A tryptophan on a loop, with acidic residues close by, was the landmark of this site on the target, a GyrI-like small molecule binding protein from Micromonosporaceae. Facing it was a minibinder of 68 residues in three helices. Every structure here was computed, and every effect reflects how a predictive model rated the interface, with nothing measured.

The target sequence: MTGPVAHGALLLSINYGMFTFRDRWCDAGDDDGARQASRRTVVGASTYQVVAQAMSDRARLTVRVWAVRPASAEPGWDGTHEMELHCPTGEMVADEIAGGSPEVVRLPEPGVYGLRAHWRDRESTHEEIIRAIGDGEAVERLHGKEQFLFDMWRIGPLPPEDDDEEFQEELAHWS

The starting binder: PSRLFLEMKRAFLRYARRRVAKGEDLSIVLSRLRRKFRPGAKTLGYSDAEFERAWAEMRAYILEKLAQ

A model of the two together, with the target as the first chain:
Amino acid sequence: MTGPVAHGALLLSINYGMFTFRDRWCDAGDDDGARQASRRTVVGASTYQVVAQAMSDRARLTVRVWAVRPASAEPGWDGTHEMELHCPTGEMVADEIAGGSPEVVRLPEPGVYGLRAHWRDRESTHEEIIRAIGDGEAVERLHGKEQFLFDMWRIGPLPPEDDDEEFQEELAHWS
Amino acid sequence: PSRLFLEMKRAFLRYARRRVAKGEDLSIVLSRLRRKFRPGAKTLGYSDAEFERAWAEMRAYILEKLAQ
Repeated sequence: MTGPVAHGALLLSINYGMFTFRDRWCDAGDDDGARQASRRTVVGASTYQVVAQAMSDRARLTVRVWAVRPASAEPGWDGTHEMELHCPTGEMVADEIAGGSPEVVRLPEPGVYGLRAHWRDRESTHEEIIRAIGDGEAVERLHGKEQFLFDMWRIGPLPPEDDDEEFQEELAHWS
Repeated sequence: PSRLFLEMKRAFLRYARRRVAKGEDLSIVLSRLRRKFRPGAKTLGYSDAEFERAWAEMRAYILEKLAQ
């Protein structure tokens, strides 16, 4: 069995030239480490966030989940980069600047995941949008031409979190 | 805001202070707290929208106090 075990896709509205991909139950806030990594490698990650540098207003994100790491990158993409992402619940979302965090895919189980990002048509779409300024139908036809593909596979369990006994006692009083 | 929510907010701040003082990255601490807030919000009967507003309030409070 060589096909993906799960997949999802969204057409994302991009503002400020980037989007975030994360487990819904991780913090959505500004993550300087992931952002800085993405400036070097187009797509970059910290422990809980992936940040991607996009060059158009509407980019397509596809996520495929595999039982084992695919041996090679998907052919026909302009670039690729591998990273790791911690996914404590498996409900994966992409953040749009306008406040929505739509679900892209559900992972079969929580864990630490390997992620191979692929991207294509970033620069060419940007150039075509500039040439199409003032022609709304032409710009609409370019939506989703810029594409990202994330292949994911589970590496292992999440590391244990250190217990804070004082905090655990406080939480217990509330339940 | 309920008394329980206010108590949770103060406990979360105390926790965040301890972890940051031990050198943990604040972004990691905030992600951990968001996950820990989820069952408490359910106990409080929050909808998904109420959860997000309450989390945003709690997050902002923690960031403000840590920026002292």

In the starting model, the binder's second helix lay across that tryptophan, Trp25, touching it with Arg34, Arg35 and Arg38. Arg35 also reached the target's Tyr48 and Glu161. From the third helix, Phe51 joined the group around Trp25, while Trp55 and Arg59 held the target's Asp27. The first helix ran along a target helix bearing Glu166, Phe167, Glu170 and Trp174. Each variant was compared with the reference, the best design up to that point, beginning with this one.

The first mutation was Glu7 to Phe, in the binder's first helix, and its predicted effect was strongly negative. The glutamate had only grazed the target's Trp174, whereas the phenylalanine packed against it. Pairing two aromatic rings often helps, so the contacts did not explain this result.

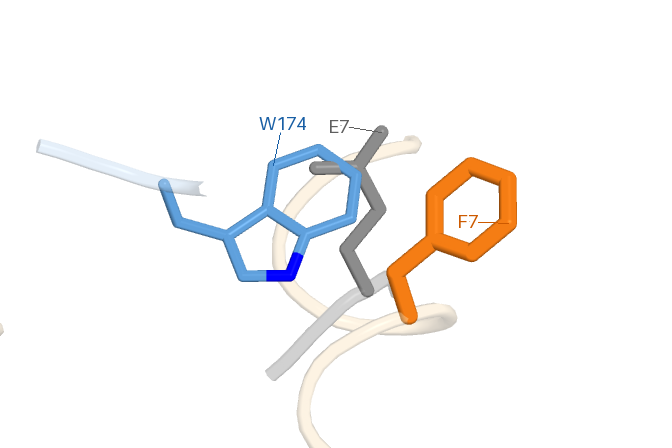
Glu7 to Phe beside the target's Trp174, with the old side chain in gray, the new one in orange and the target residue in blue. Here and below, any dashes link polar atoms that lie close in one sampled model; the text follows the consensus of the predictions, so the two can differ.

Ser27 to Gly, in the second helix, gave a much poorer predicted binder. A faint contact with the target's Asp31 gave way to an equally faint one with Tyr48. The binder's Arg19 gained contact with target Asp162, but Arg35 lost its hydrogen bond to Tyr48. Glycine makes a helix more flexible, which may have unsettled the segment carrying Arg35.

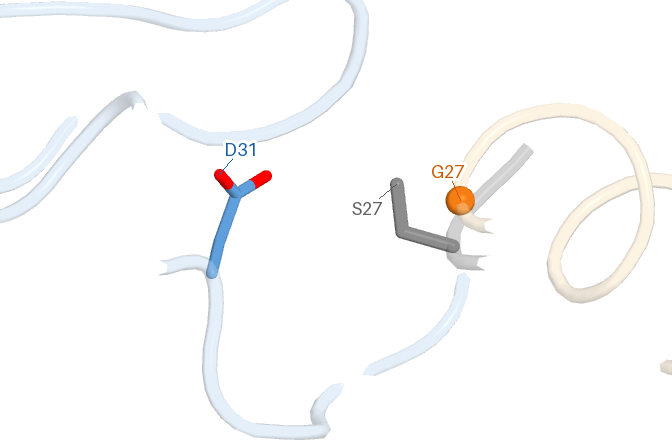
Ser27 to Gly, shown with the target's Asp31.

For Phe51 to Tyr, in the third helix, the predicted effect was negative. Either ring rested against the target's Trp25, and the binder's Arg19 picked up a contact with target Asp162. Tyrosine adds only a hydroxyl, so perhaps that polar group was hard to accommodate beside the tryptophan.

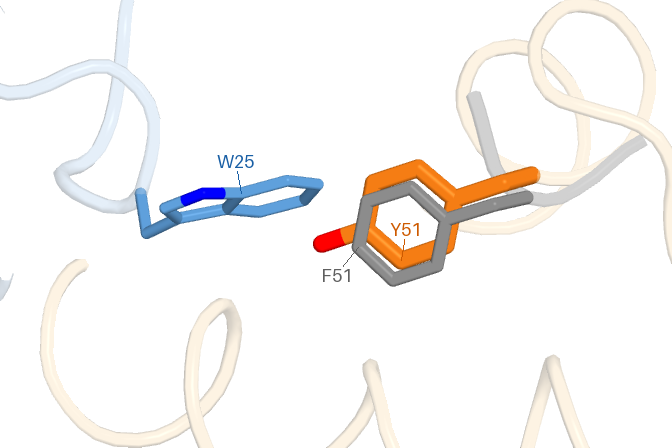
Phe51 to Tyr next to the target's Trp25.

Leu63 to Lys, further along the third helix, gave a better predicted binder and became the reference. Neither side chain kept up any contact with the target, so there was no direct explanation. Added positive charge may have suited this acidic site, or lysine may simply have suited that part of the binder better than leucine.

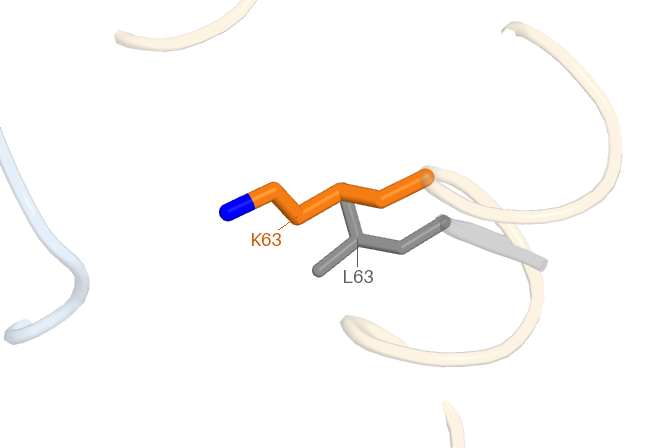
Leu63 to Lys, with no target residue near enough to be drawn.

With Lys63 carried forward, Ala11 to Tyr in the first helix had a strongly negative predicted effect. The alanine had sat against the target's Trp174. The tyrosine instead hydrogen bonded to Asp164 and lay against Glu166, Phe167 and Glu170, and the binder's Ser27, Pro39 and Thr43 also gained contacts. However, its Tyr15 and Leu33 both came off Phe167, and Arg34 lost a hydrogen bond to the backbone of target Cys26. The large ring seemed to have made its contacts by displacing a better arrangement.

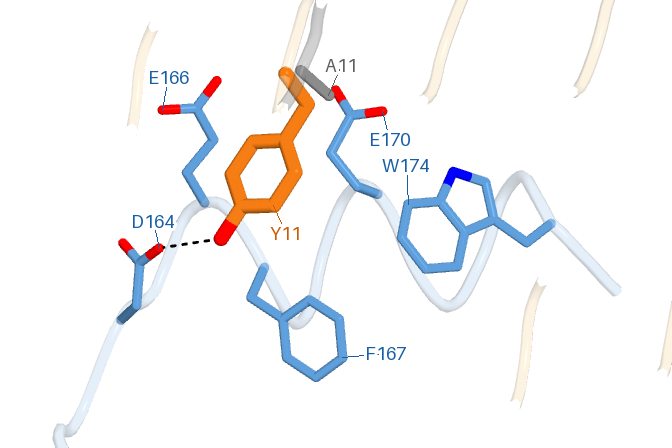
Ala11 to Tyr among the target's Asp164, Glu166, Phe167, Glu170 and Trp174.

Ser27 to Gly, made on the Lys63 reference, produced a far poorer predicted binder. The serine had brushed the target's Asp31, and the glycine brushed Asp27. Although Lys63 formed a salt bridge with target Asp30, the second helix lost the hydrogen bonds from Arg34 to the target's Cys26 backbone and from Arg35 to Tyr48. As before, the losses appeared about two helical turns from the mutation.

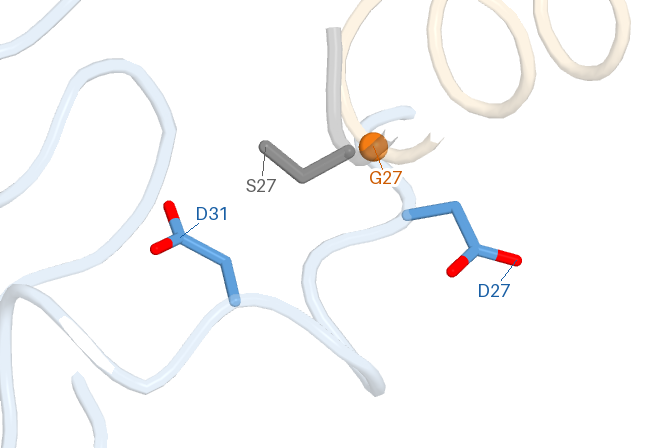
Ser27 to Gly with the target's Asp27 and Asp31.

When Phe51 to Tyr was made on this reference, the predicted effect was strongly negative. The ring stayed against the target's Trp25 and the binder's Lys63 paired with target Asp30, but Arg35 no longer hydrogen bonded to Tyr48. Both tyrosine variants had now kept the local contact and still fallen behind, suggesting that the hydroxyl itself was unwelcome.

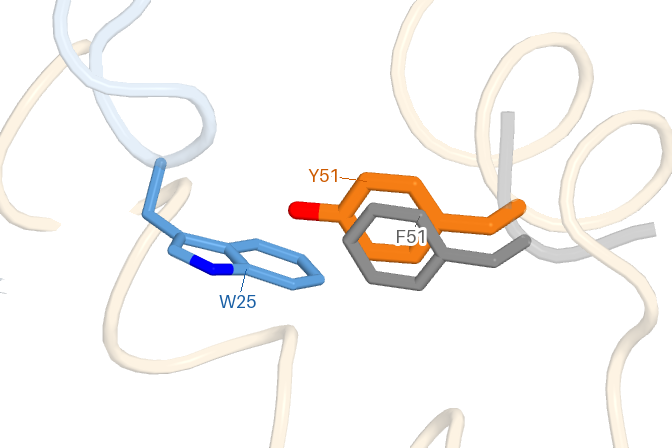
Phe51 to Tyr, shown with Trp25 of the target.

Arg59 to Phe, in the third helix, made a much poorer predicted binder. The arginine had lain against the target's Asp27 and formed a salt bridge with it. The variant could not be placed reliably on the target, so its contacts were unknown. A likely cause was the loss of a charged partner for the aspartate, which a phenyl ring cannot replace.

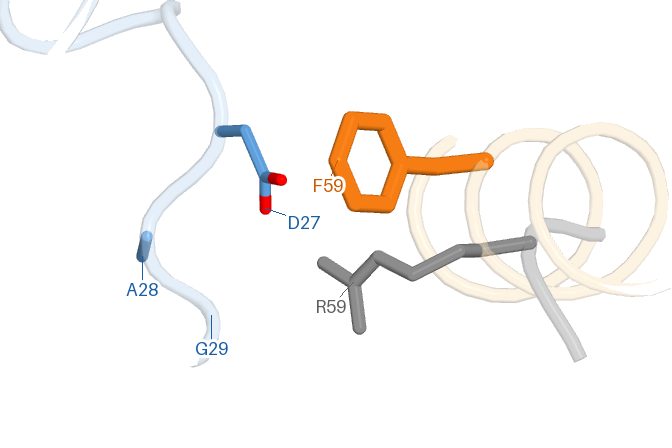
Arg59 to Phe near the target's Asp27, Ala28 and Gly29.

The predicted effect of Arg34 to Lys, in the second helix, was large and negative. Like the arginine, the lysine hydrogen bonded to the target backbone at Arg24 and Cys26, touched Trp25 and Cys26, and sat near the like charge of Arg22. Elsewhere, the binder's Phe12 lost contact with target Trp174. Such similar contacts explained little, though arginine's flat guanidinium group may fit a tryptophan and nearby backbone carbonyls better than lysine's compact amine does.

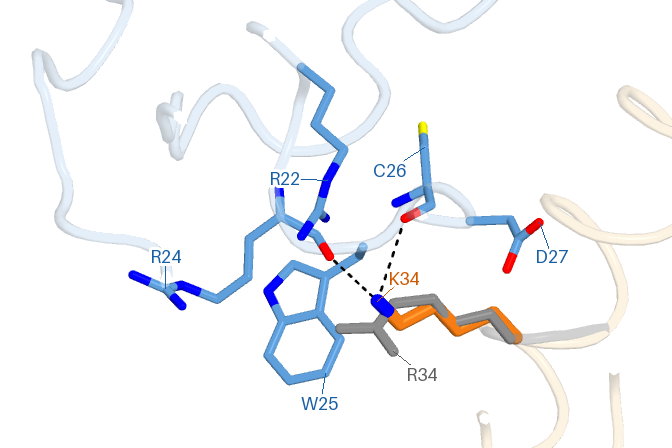
Arg34 to Lys beside the target's Arg22, Arg24, Trp25, Cys26 and Asp27.

For Arg14 to Gln, in the first helix, the predicted effect was positive, and this variant became the reference. The arginine had formed a salt bridge with the target's Glu170, while the glutamine had no lasting partner. The binder's Ala11 gained contact with target Phe167, and Arg34 with Asp27. In exchange, the binder's Leu4 left Trp174, Arg34 lost its hydrogen bond to the Cys26 backbone, and Arg59 stopped packing against Asp27 while keeping its salt bridge. Releasing Glu170 may have let the binder settle into a better overall position.

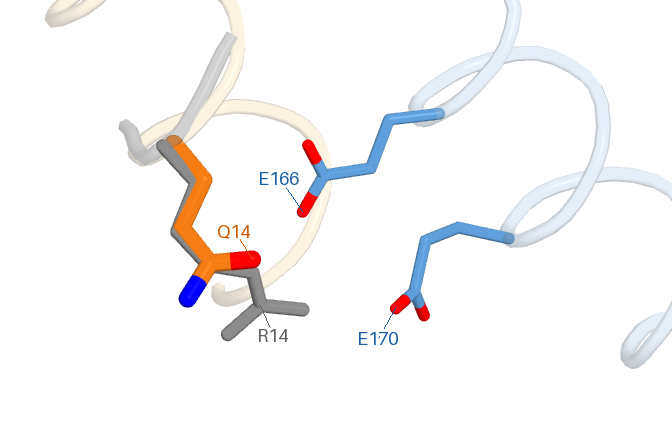
Arg14 to Gln with the target's Glu166 and Glu170.

With Gln14 and Lys63 both in place, Leu33 to Phe in the second helix yielded a far poorer predicted binder. The leucine had rested on the target's Phe167, and the variant had no dependable modelled position. The binder's Ala11, Phe12, Tyr15 and Lys36 already surrounded that target ring, so there may have been no room for another.

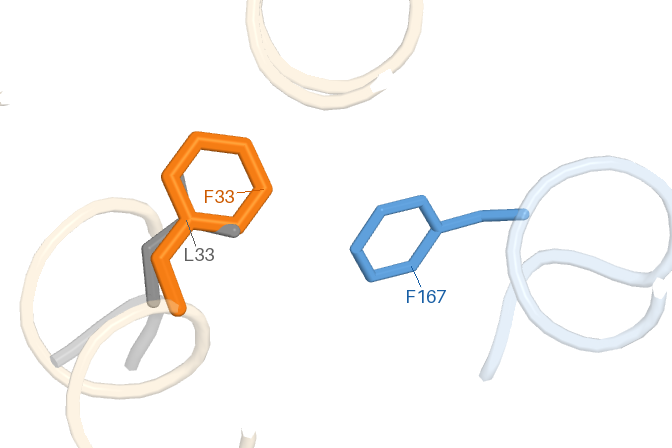
Leu33 to Phe beside the target's Phe167.

Arg34 to Lys, on the new reference, had a strongly negative predicted effect. The lysine kept the contacts with the target's Arg24, Trp25 and Cys26 and added a hydrogen bond to the Cys26 backbone, but it lost Asp27. The binder's Ala11 came off target Phe167, while Leu4 met Trp174 and Arg59 met Gly29. Since the charge was unchanged, arginine's shape again seemed to matter.

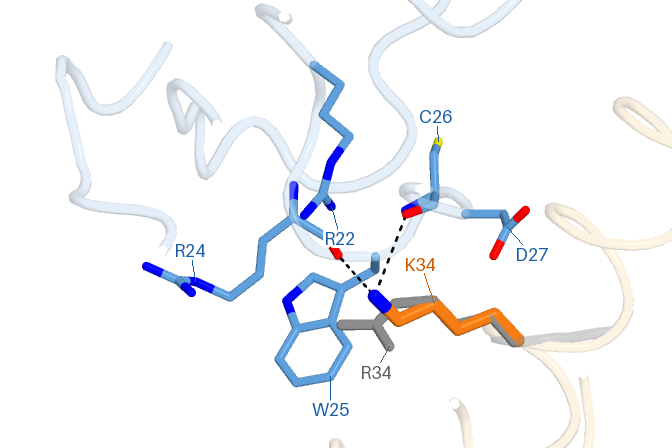
Arg34 to Lys, shown with Arg22, Arg24, Trp25, Cys26 and Asp27 of the target.

The variant with Ala11 to Tyr on this reference was a much poorer predicted binder. Here the alanine had been tucked against the target's Phe167 and Glu170, and with tyrosine the modelled complex was too uncertain to read. Together with the earlier displacement, this suggested that the two helices approached too closely for so large a side chain.

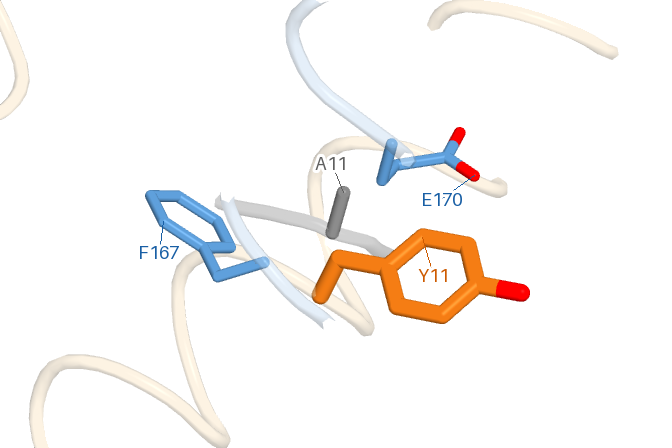
Ala11 to Tyr near the target's Phe167 and Glu170.

Glu7 to Phe was also made on this reference, with a strongly negative predicted effect. By now the glutamate lay against the target's Trp174 and shared a hydrogen bond with it involving the backbone. The phenylalanine moved to the target's Glu170 and His173. The binder's Leu4 regained Trp174, and Arg59 replaced Arg34 in packing against target Asp27. The lost hydrogen bond may have contributed, but phenylalanine had also fared badly when there was no such bond to lose. More generally, a bulky nonpolar ring seemed ill suited to this position.

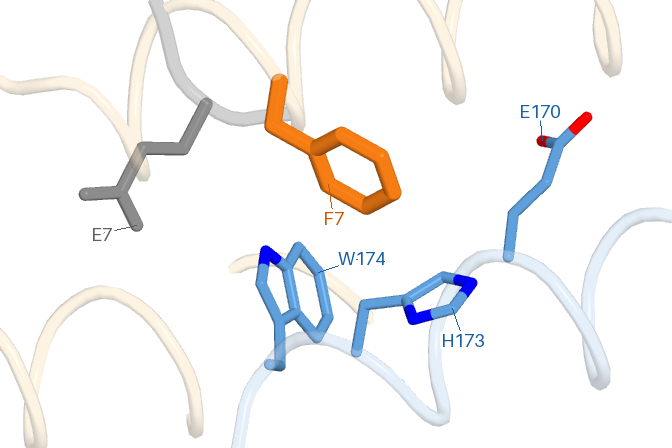
Glu7 to Phe with the target's Glu170, His173 and Trp174.

Arg19 to Glu, in the first helix, resulted in a far poorer predicted binder. The arginine had touched the target's Asp162 and formed a salt bridge with it, whereas the glutamate put a negative charge close to Asp164. The binder's Ala11 also lost target Phe167. Gains elsewhere, including a salt bridge from the binder's Lys36 to target Asp163, did not compensate. The simplest reading was that attraction to this acidic loop had turned into repulsion.

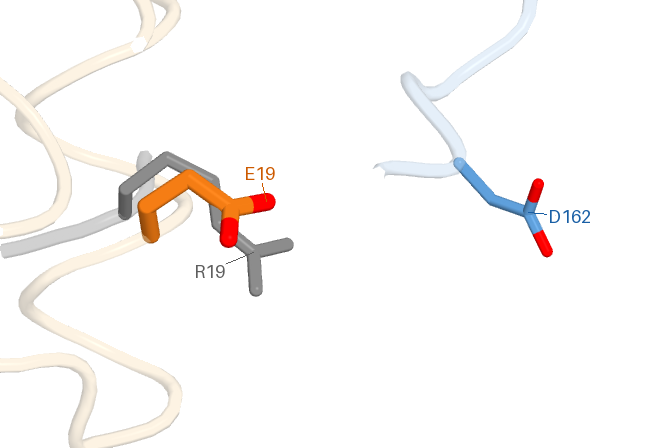
Arg19 to Glu beside the target's Asp162.

For Ser27 to Gly, now alongside Gln14 and Lys63, the predicted effect was large and negative. The serine had been seated against the target's Asp31, while the glycine only skimmed Asp27, Ala28 and Tyr48. The binder's Leu4 regained target Trp174, but Arg34 lost Asp27, and Arg35 lost both its packing and its hydrogen bond with Tyr48. That hydrogen bond had disappeared in every glycine variant, supporting the idea that the serine helped keep the second helix in position.

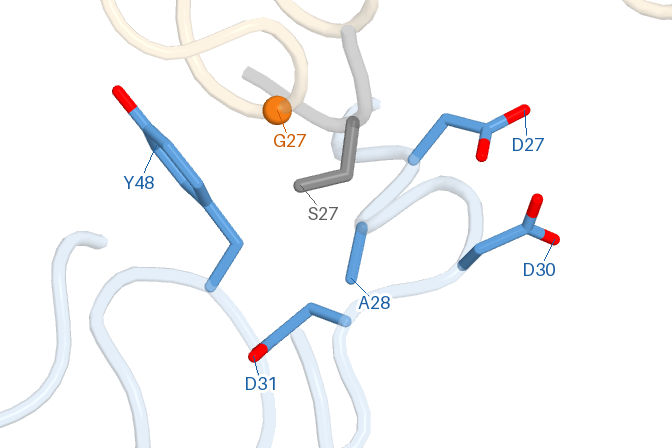
Ser27 to Gly among the target's Asp27, Ala28, Asp30, Asp31 and Tyr48.

Arg59 to Gln, in the third helix, gave a much poorer predicted binder. The arginine had formed a salt bridge with the target's Asp27, and no trustworthy placement emerged for the variant. Glutamine can donate hydrogen bonds but has no charge. With both an aromatic and a polar replacement falling well short, the positive charge, perhaps together with arginine's reach, appeared to be what counted.

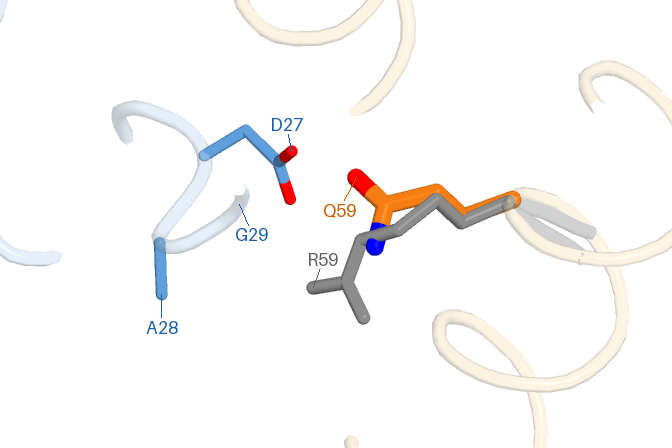
Arg59 to Gln, laid onto the reference's pose, with the target's Asp27, Ala28 and Gly29.

The best design overall carried Leu63 to Lys and Arg14 to Gln. It was a far better predicted binder than the start, and its interface was modelled with confidence.

Its sequence: PSRLFLEMKRAFLQYARRRVAKGEDLSIVLSRLRRKFRPGAKTLGYSDAEFERAWAEMRAYIKEKLAQ

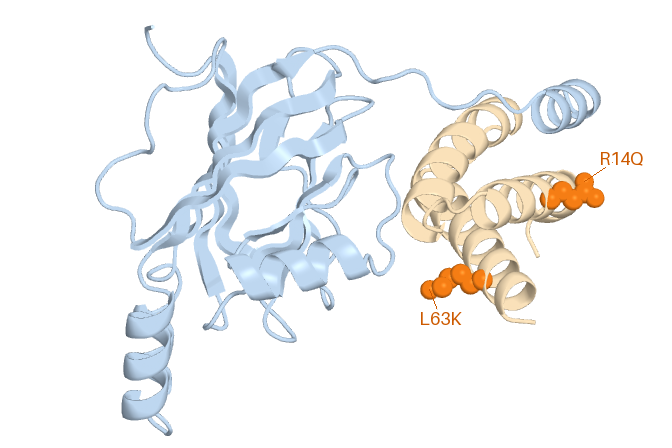
The whole final complex, with the target in pale blue, the binder in pale orange and the side chains that differ from the start as orange spheres.

So what did this target want from a binder? The predictions favored arginines facing its acidic loops, with binder position 19 at Asp162 and position 59 at Asp27. Around the target's Trp25, they preferred arginine to lysine at position 34 and phenylalanine to tyrosine at 51. Around its Phe167, they favored modest nonpolar side chains, alanine at 11 and leucine at 33. The binder's Tyr15, Arg18, Ser31, Arg35 and Trp55 also carried the modelled interface, although no mutation tested them.

At the margins, the predictions favored glutamate at 7, serine at 27, and two polar residues without steady target contacts, glutamine at 14 and lysine at 63. They argued against adding aromatic bulk at 7, 11 or 33, putting glycine at 27, removing the charge at 59 or reversing it at 19. Extra contacts alone were a poor guide: tyrosine at 11 made new ones and gave a much poorer predicted binder, while glutamine at 14 gave up a salt bridge and gave a better one.